Fitting a helical minibinder to a bacterial RidA protein

A threonine sits just past a pair of glycines in a surface loop of our target, a bacterial RidA family protein. Around it lie acidic side chains, exposed backbone carbonyls and a small hydrophobic patch. An 89-residue minibinder lays two helices across this site. Every structure and outcome here is computed, and none comes from measuring binding.

Target: MSRIRRAISPLVAEPPEQLWSNCLVAGGFAYITGQTAGEYILDPEASGQTGRDDQNEEYRQAKIAFQKIEALICAAGGTMADVVKLTVYVTDMKRRQGIWAARREFFSGDFPCVTLFEVSALASPEFVVEIDAIAYVGS

Starting binder: SEELKKQIKEKKKIIKKMQKIKKKLQKKINEIRREVRENPGKLSDEEYEAKEEMIEELKKQIRALMQAIVVLVEEIQELKAEIKKEKNQ

This is the structural model for those sequences.
Amino acid sequence: MSRIRRAISPLVAEPPEQLWSNCLVAGGFAYITGQTAGEYILDPEASGQTGRDDQNEEYRQAKIAFQKIEALICAAGGTMADVVKLTVYVTDMKRRQGIWAARREFFSGDFPCVTLFEVSALASPEFVVEIDAIAYVGS
Amino acid sequence: SEELKKQIKEKKKIIKKMQKIKKKLQKKINEIRREVRENPGKLSDEEYEAKEEMIEELKKQIRALMQAIVVLVEEIQELKAEIKKEKNQ
């Protein structure tokens, strides 16, 4: 059995070859690369949109990021209930409440551990949030 | 064609229903885990095992729903490609 295995979901586009992995599983943990509102097959019309009212754009983009994380965790043999850590990167800290609103749609009760950062930029200017995750999926 | 677009709309509707069911199952898992956490040392080994079995079954159902959604998404992509092919005629 491989000590590190790759998990792939048809719902989440894989990056160009050899740049990174969306999900690796090692030691019972799934490590999910940062996800943005870029390409998500279930809702392609919503991807990468900007210029929305107050906290609505952060909510929209965070929801897409969480959906992509869920797809990857399921491919790894887990569910969102297995998430132990989220790291959240935003471009505008004042708008973080939209992200928390999206989080409530995926978690309840004991929410995962969270670190939140404001950053000067993400990979493309239309992205306002990026989220990575660690999940315990066991063997 | 109008028939192909109608099929896409119907499949998207099914996906939305499956996502709602999945969300409900996830909430049930979270409720079970909260019950265990809020009653430390009050559950027998058998009760802990029973609750873990319930959670694993719910996880299996969630993963099955995700696989069904994958199939529907692939079918939608095929229908979208067919519509594009008709436009090139």

That threonine is the target's T79. Swaps are always in the binder, and each mutant is compared with the parent, the best design so far.

Q: Does R33M/K59N strengthen or weaken the complex with the target?

A: Neither, by prediction. R33 on the first helix and K59 on the second both give up salt bridges to the target's D82. The binder shifts, bringing M33 against the target's S108 and G109, while N59 only grazes T79. The new contacts may offset the losses. The parent stays.

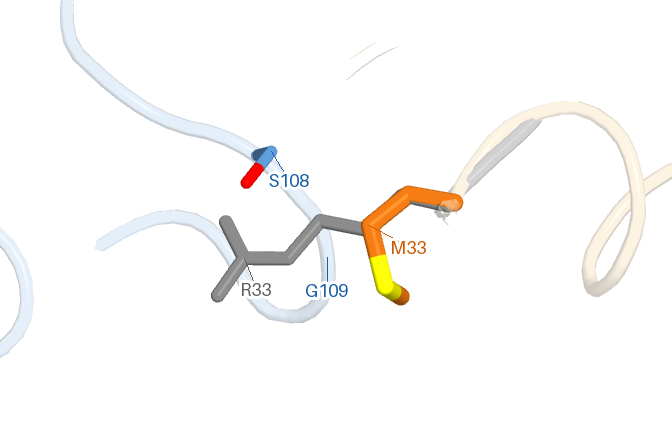
R33M near the target's S108 and G109, with the old binder laid onto the new pose: old side chain gray, new one orange, target residues blue. Throughout, dashed lines are the polar contacts of just the one model drawn; only those that persist from model to model count as bonds in the text.

Q: What happens to binding when the binder carries N30H/R63H?

A: Predicted binding improves. On the first helix, H30 trades a hydrogen bond to the target's S108 for packing against S108 and G109. On the second, R63 bonded to the backbone of the target's G77, whereas H63 bonds to that of G78 and rests against C74 and G77. A compact ring may suit this glycine turn. Both swaps enter the parent.

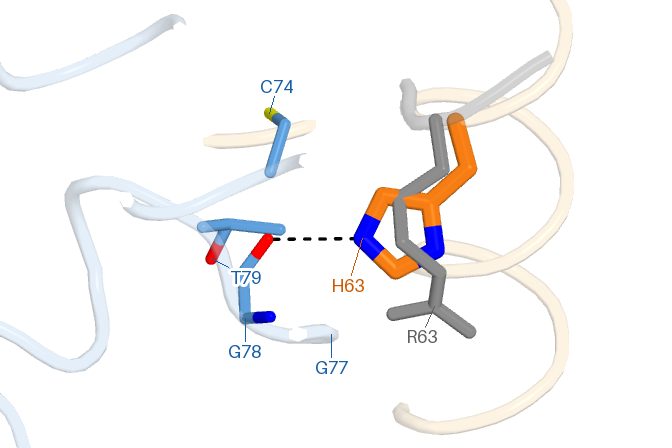
R63H beside the target's C74, G77, G78 and T79.

Q: Would you expect Q26Y/H30D to destabilise the complex?

A: No, predicted stability stays about the same. Midway along the first helix, Y26 keeps glutamine's hydrogen bond to the target's E70, adds one to the M80 backbone and covers T79 through A81. D30 bonds to the target's S108 but leaves G109. The extra contacts bring no net gain, and neither swap is kept.

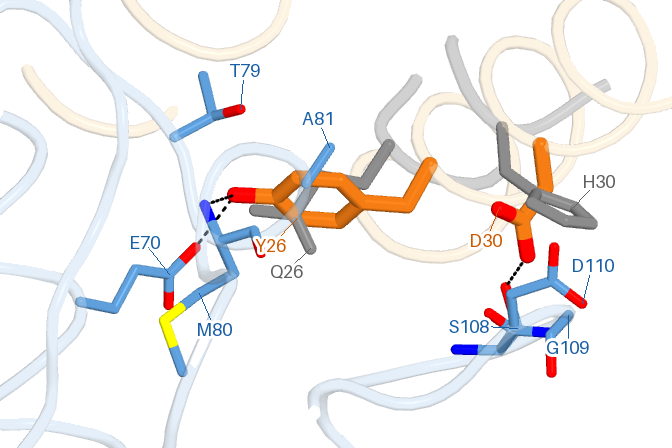
Q26Y/H30D with the target's E70, T79 to A81 and S108 to D110.

Q: Does K59R raise, lower or preserve binding?

A: It lowers predicted binding sharply. Arginine keeps the salt bridge to the target's D82 but leaves T79 and bonds to the G77 backbone, while the binder's H63 loses its bond to G78. The larger headgroup may crowd this loop. Lysine stays.

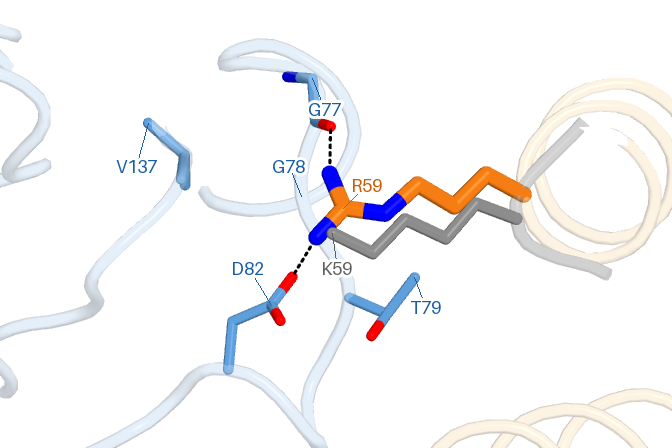
K59R near the target's G77, G78, T79 and D82.

Q: Does Q26W/I29V strengthen or weaken the complex?

A: It greatly weakens the modelled complex, leaving no reliable pose. In the parent, Q26 bonds to the target's E70 and I29 leans on A81. Tryptophan may be too broad or valine too short, but the pair cannot be separated. Both are dropped.

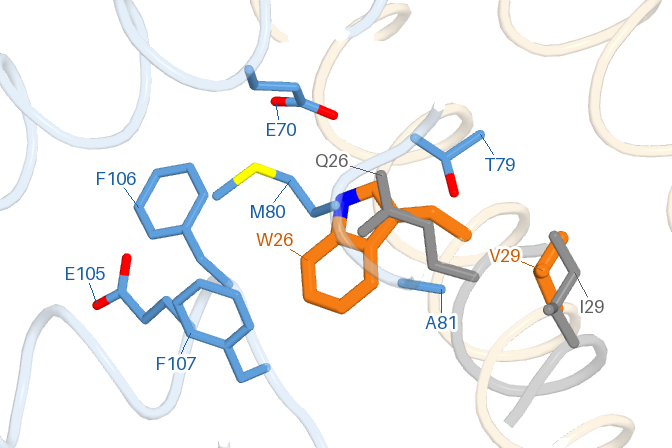
Q26W/I29V near the target's E70, T79, M80 and A81.

Q: What happens to binding with K59L/V70T?

A: Predicted binding deteriorates badly, and the binder cannot be placed with confidence. Leucine cannot make K59's salt bridge to the target's D82. Further along the second helix, threonine brings a hydroxyl to where valine meets the target's nonpolar P10 and L11. Either could be responsible, and neither is kept.

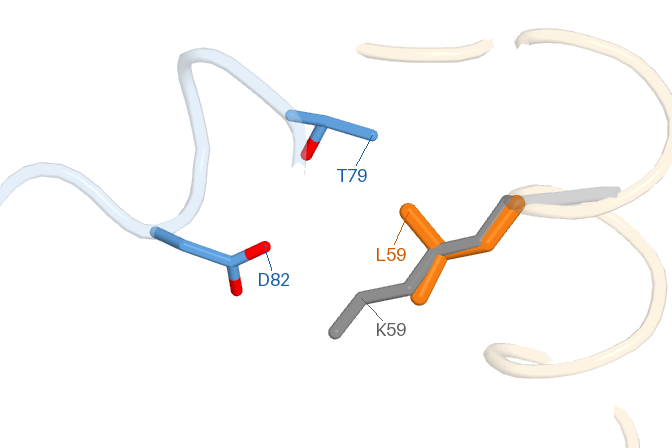
K59L beside the target's T79 and D82, with the mutant laid onto the parent's pose.

Q: Would you expect K12R/K59R to destabilise the complex?

A: Yes, the predicted loss is large. Early in the first helix, K12 only brushes the target's D43, whereas R12 forms salt bridges with D43 and E45. R59 again holds D82 but leaves T79. Since K59R alone fares badly too, it is the likely cause, and the new bridges do not rescue it.

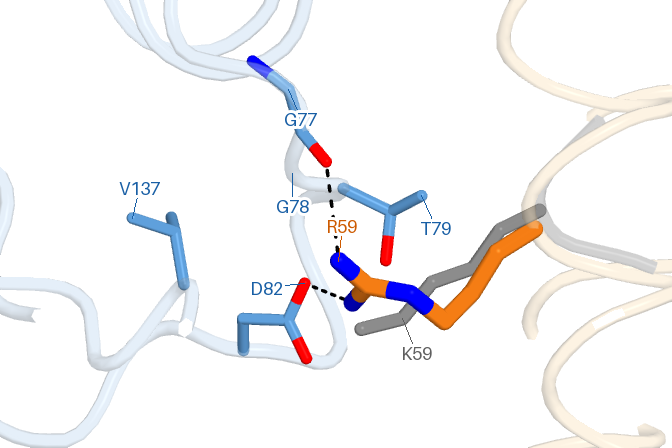
K59R in the K12R/K59R mutant, near the target's G77, G78, T79 and D82.

Q: Does M66N raise, lower or preserve binding?

A: It lowers predicted binding severely, with no trustworthy pose remaining. From the second helix, M66 lies against the target's E70 and C74. A short, polar asparagine probably cannot replace that flexible hydrophobic contact, so methionine stays.

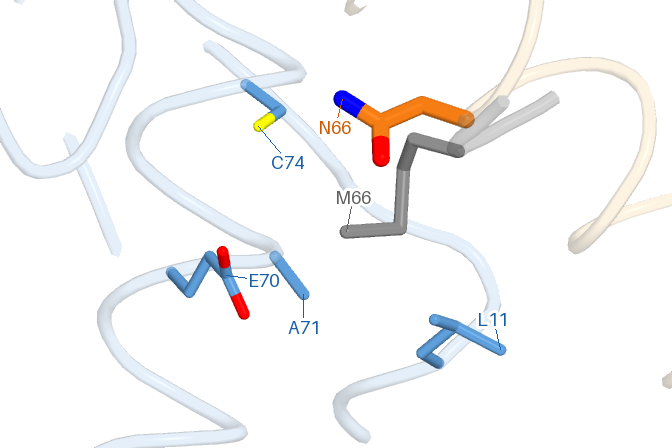
M66N near the target's L11, E70, A71 and C74.

Q: Does R33L strengthen or weaken the complex?

A: It does neither in the prediction. Leucine loses arginine's salt bridge to the target's D82 and its hydrogen bond to the A81 backbone, hardly reaching A81 at all. As R33M/K59N also suggests, these polar contacts seem dispensable. The parent is unchanged.

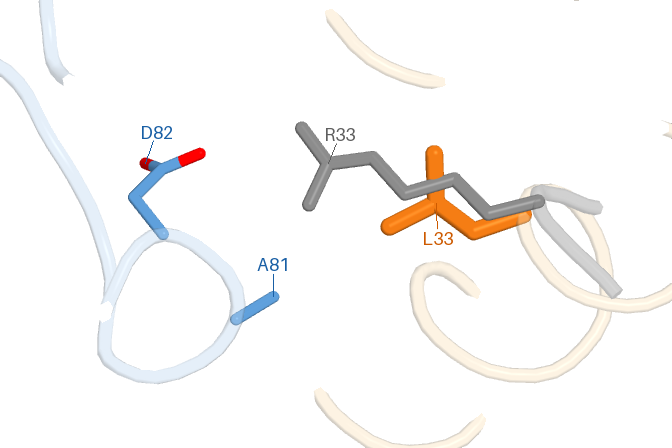
R33L beside the target's A81 and D82.

Q: What happens to binding with H63N?

A: Predicted binding deteriorates. Asparagine finds a hydrogen bond to the backbone of the target's C74, but loses histidine's bond to G78 and its packing on C74 and G77. Like arginine before it, it shows that a backbone bond alone may not match the ring's fit. H63 stays.

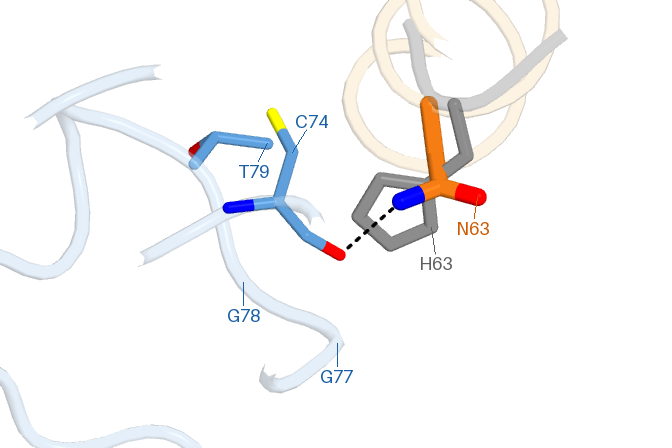
H63N beside the target's C74, G77, G78 and T79.

Q: Would you expect K12Y/I62N to destabilise the complex?

A: No, computed stability is about level. Y12 just skims the target's L42 and D43, and N62 on the second helix meets T79 as isoleucine does. The binder's H63 loses its contacts with the target's G77 and G78, and the contacts do not explain why that costs so little here. Neither swap is kept.

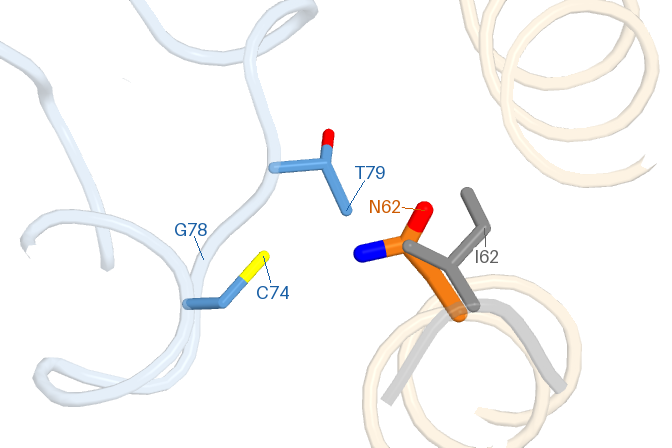
I62N near the target's C74, G78 and T79.

Q: Does H30N raise, lower or preserve binding?

A: It preserves predicted binding. Asparagine replaces ring packing on the target's S108 and G109 with hydrogen bonds to the side chain and backbone of S108. This restores the starting residue, so R63H probably accounts for the earlier gain. The parent keeps H30.

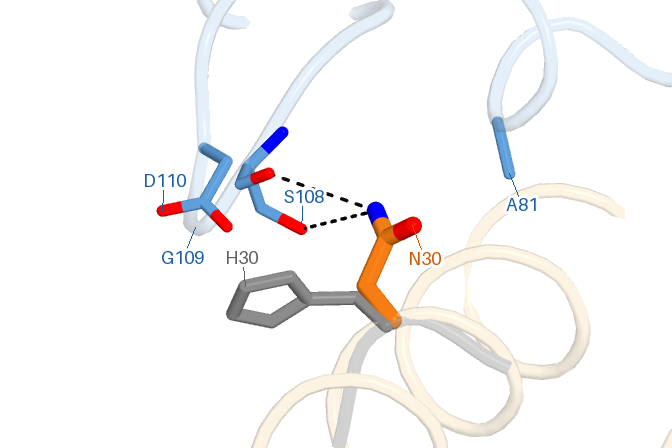
H30N near the target's A81, S108, G109 and D110.

Q: Does E74H strengthen or weaken the complex?

A: Neither, as modelled. At this position on the second helix, glutamate and histidine alike scarcely reach the target's P10, so there is probably little to gain or lose. The swap is set aside.

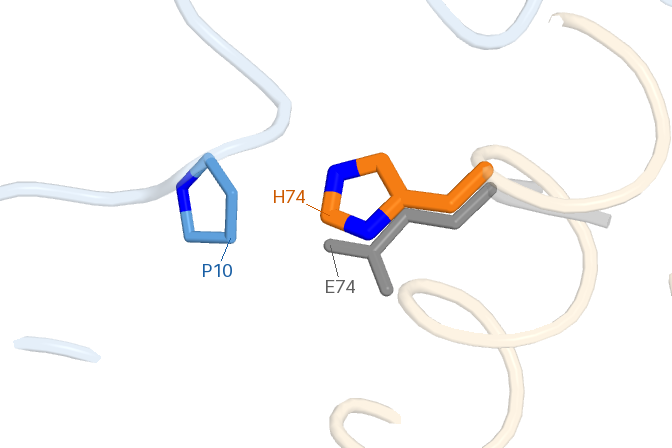
E74H near the target's P10.

Q: What happens to binding with I15V/R37W?

A: It is predicted to deteriorate. Both swaps lie on the first helix. The shorter V15 loses isoleucine's contact with the target's L42, and W37 gives up the salt bridge to D110, although the binder's R34 picks one up. Either loss could matter, and both swaps are dropped.

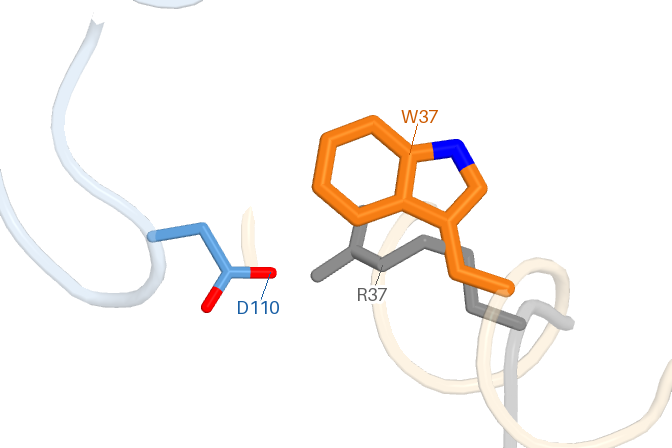
R37W beside the target's D110.

Q: Would you expect Q26N to destabilise the complex?

A: No, the complex is predicted to be more stable. Glutamine bonds to the target's E70, while asparagine, one carbon shorter, bonds to T79 and the A81 backbone. The binder's M66 also gains contact with the target's A71. The shorter amide may fit the loop's polar groups more closely. Q26N joins the parent.

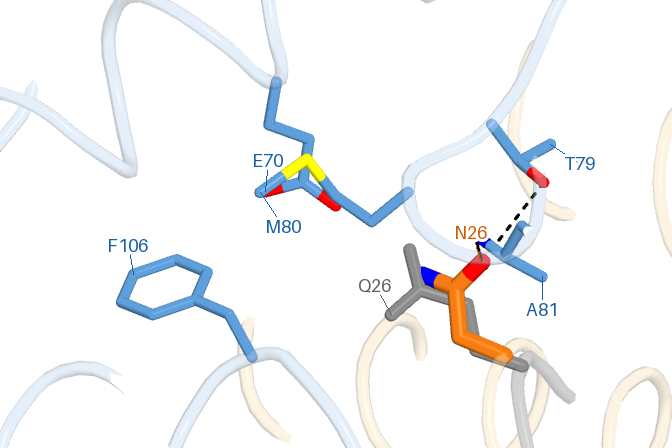
Q26N among the target's E70, T79, M80 and A81.

Q: Does K22M/H30S raise, lower or preserve binding?

A: It raises predicted binding. On the first helix, M22 still lies against the target's E70 but lacks lysine's salt bridge. S30 only grazes the target's A81 and S108, where histidine now covered S108 through D110 and bonded to the D110 backbone. Lost contacts do not explain a gain, and neither swap can be credited alone. Both are carried forward.

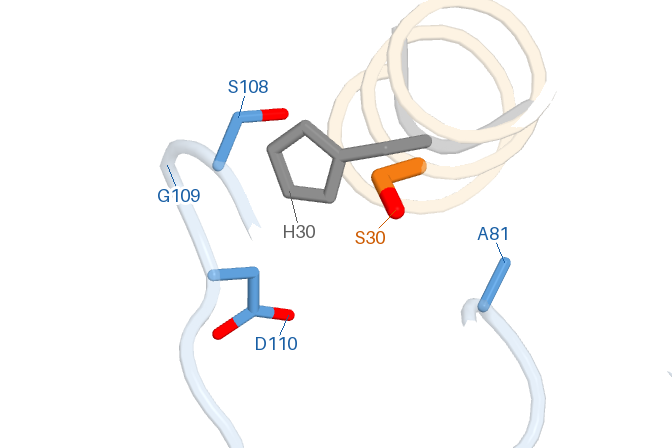
H30S near the target's A81, S108, G109 and D110.

Q: Does K24A strengthen or weaken the complex?

A: It is predicted to do neither. Neither lysine nor alanine at this spot on the first helix makes lasting contact with the target. Nearby, the binder's K23 gains a bond to the target's R104 backbone and N26 loses one it had formed to E70. The parent stays.

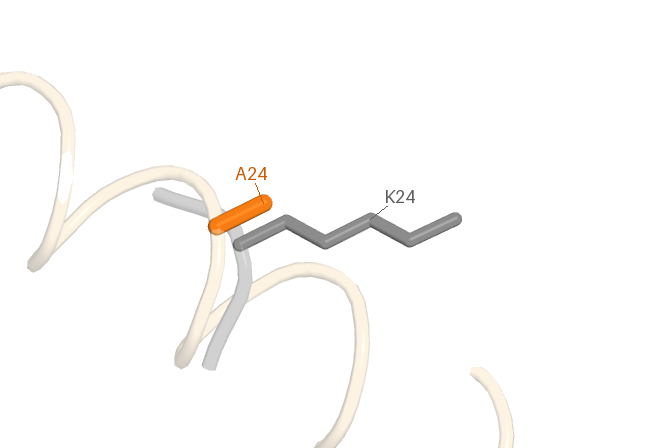
K24A, with no target residue close enough to be drawn.

The best design overall is K22M/Q26N/N30S/R63H. Its predicted binding is far better than that of the start, and its interface is modelled with confidence.

Final binder: SEELKKQIKEKKKIIKKMQKIMKKLNKKISEIRREVRENPGKLSDEEYEAKEEMIEELKKQIHALMQAIVVLVEEIQELKAEIKKEKNQ

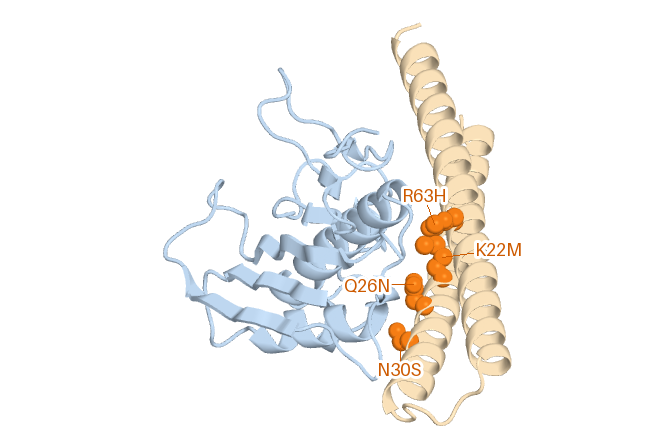
The final complex, with the target pale blue, the binder pale orange and side chains that differ from the start as orange spheres.

So what does this target want? The predictions favor compact side chains that meet the backbone around its T79: asparagine at binder position 26, bonding to T79, M80 and A81, and histidine at 63, against C74 and the glycines. They also favor a hydrophobic methionine at 66, lying over the target's E70, A71 and C74. Methionine at 22 and serine at 30 are favored as a pair.

The binder's I15, I29 and V70 supply nonpolar contacts to the target's L42, A81 and P10/L11 respectively, and R37 pairs with D110. All seem worth keeping, though each is changed only alongside another swap. Binder positions 24, 33 and 74 look tolerant.

The predictions argue against arginine at 59 and asparagine at 63 or 66, and for caution with tryptophan at 26 and leucine at 59. Extra salt bridges are no guarantee on this surface, where a close fit to the loop appears to count for more.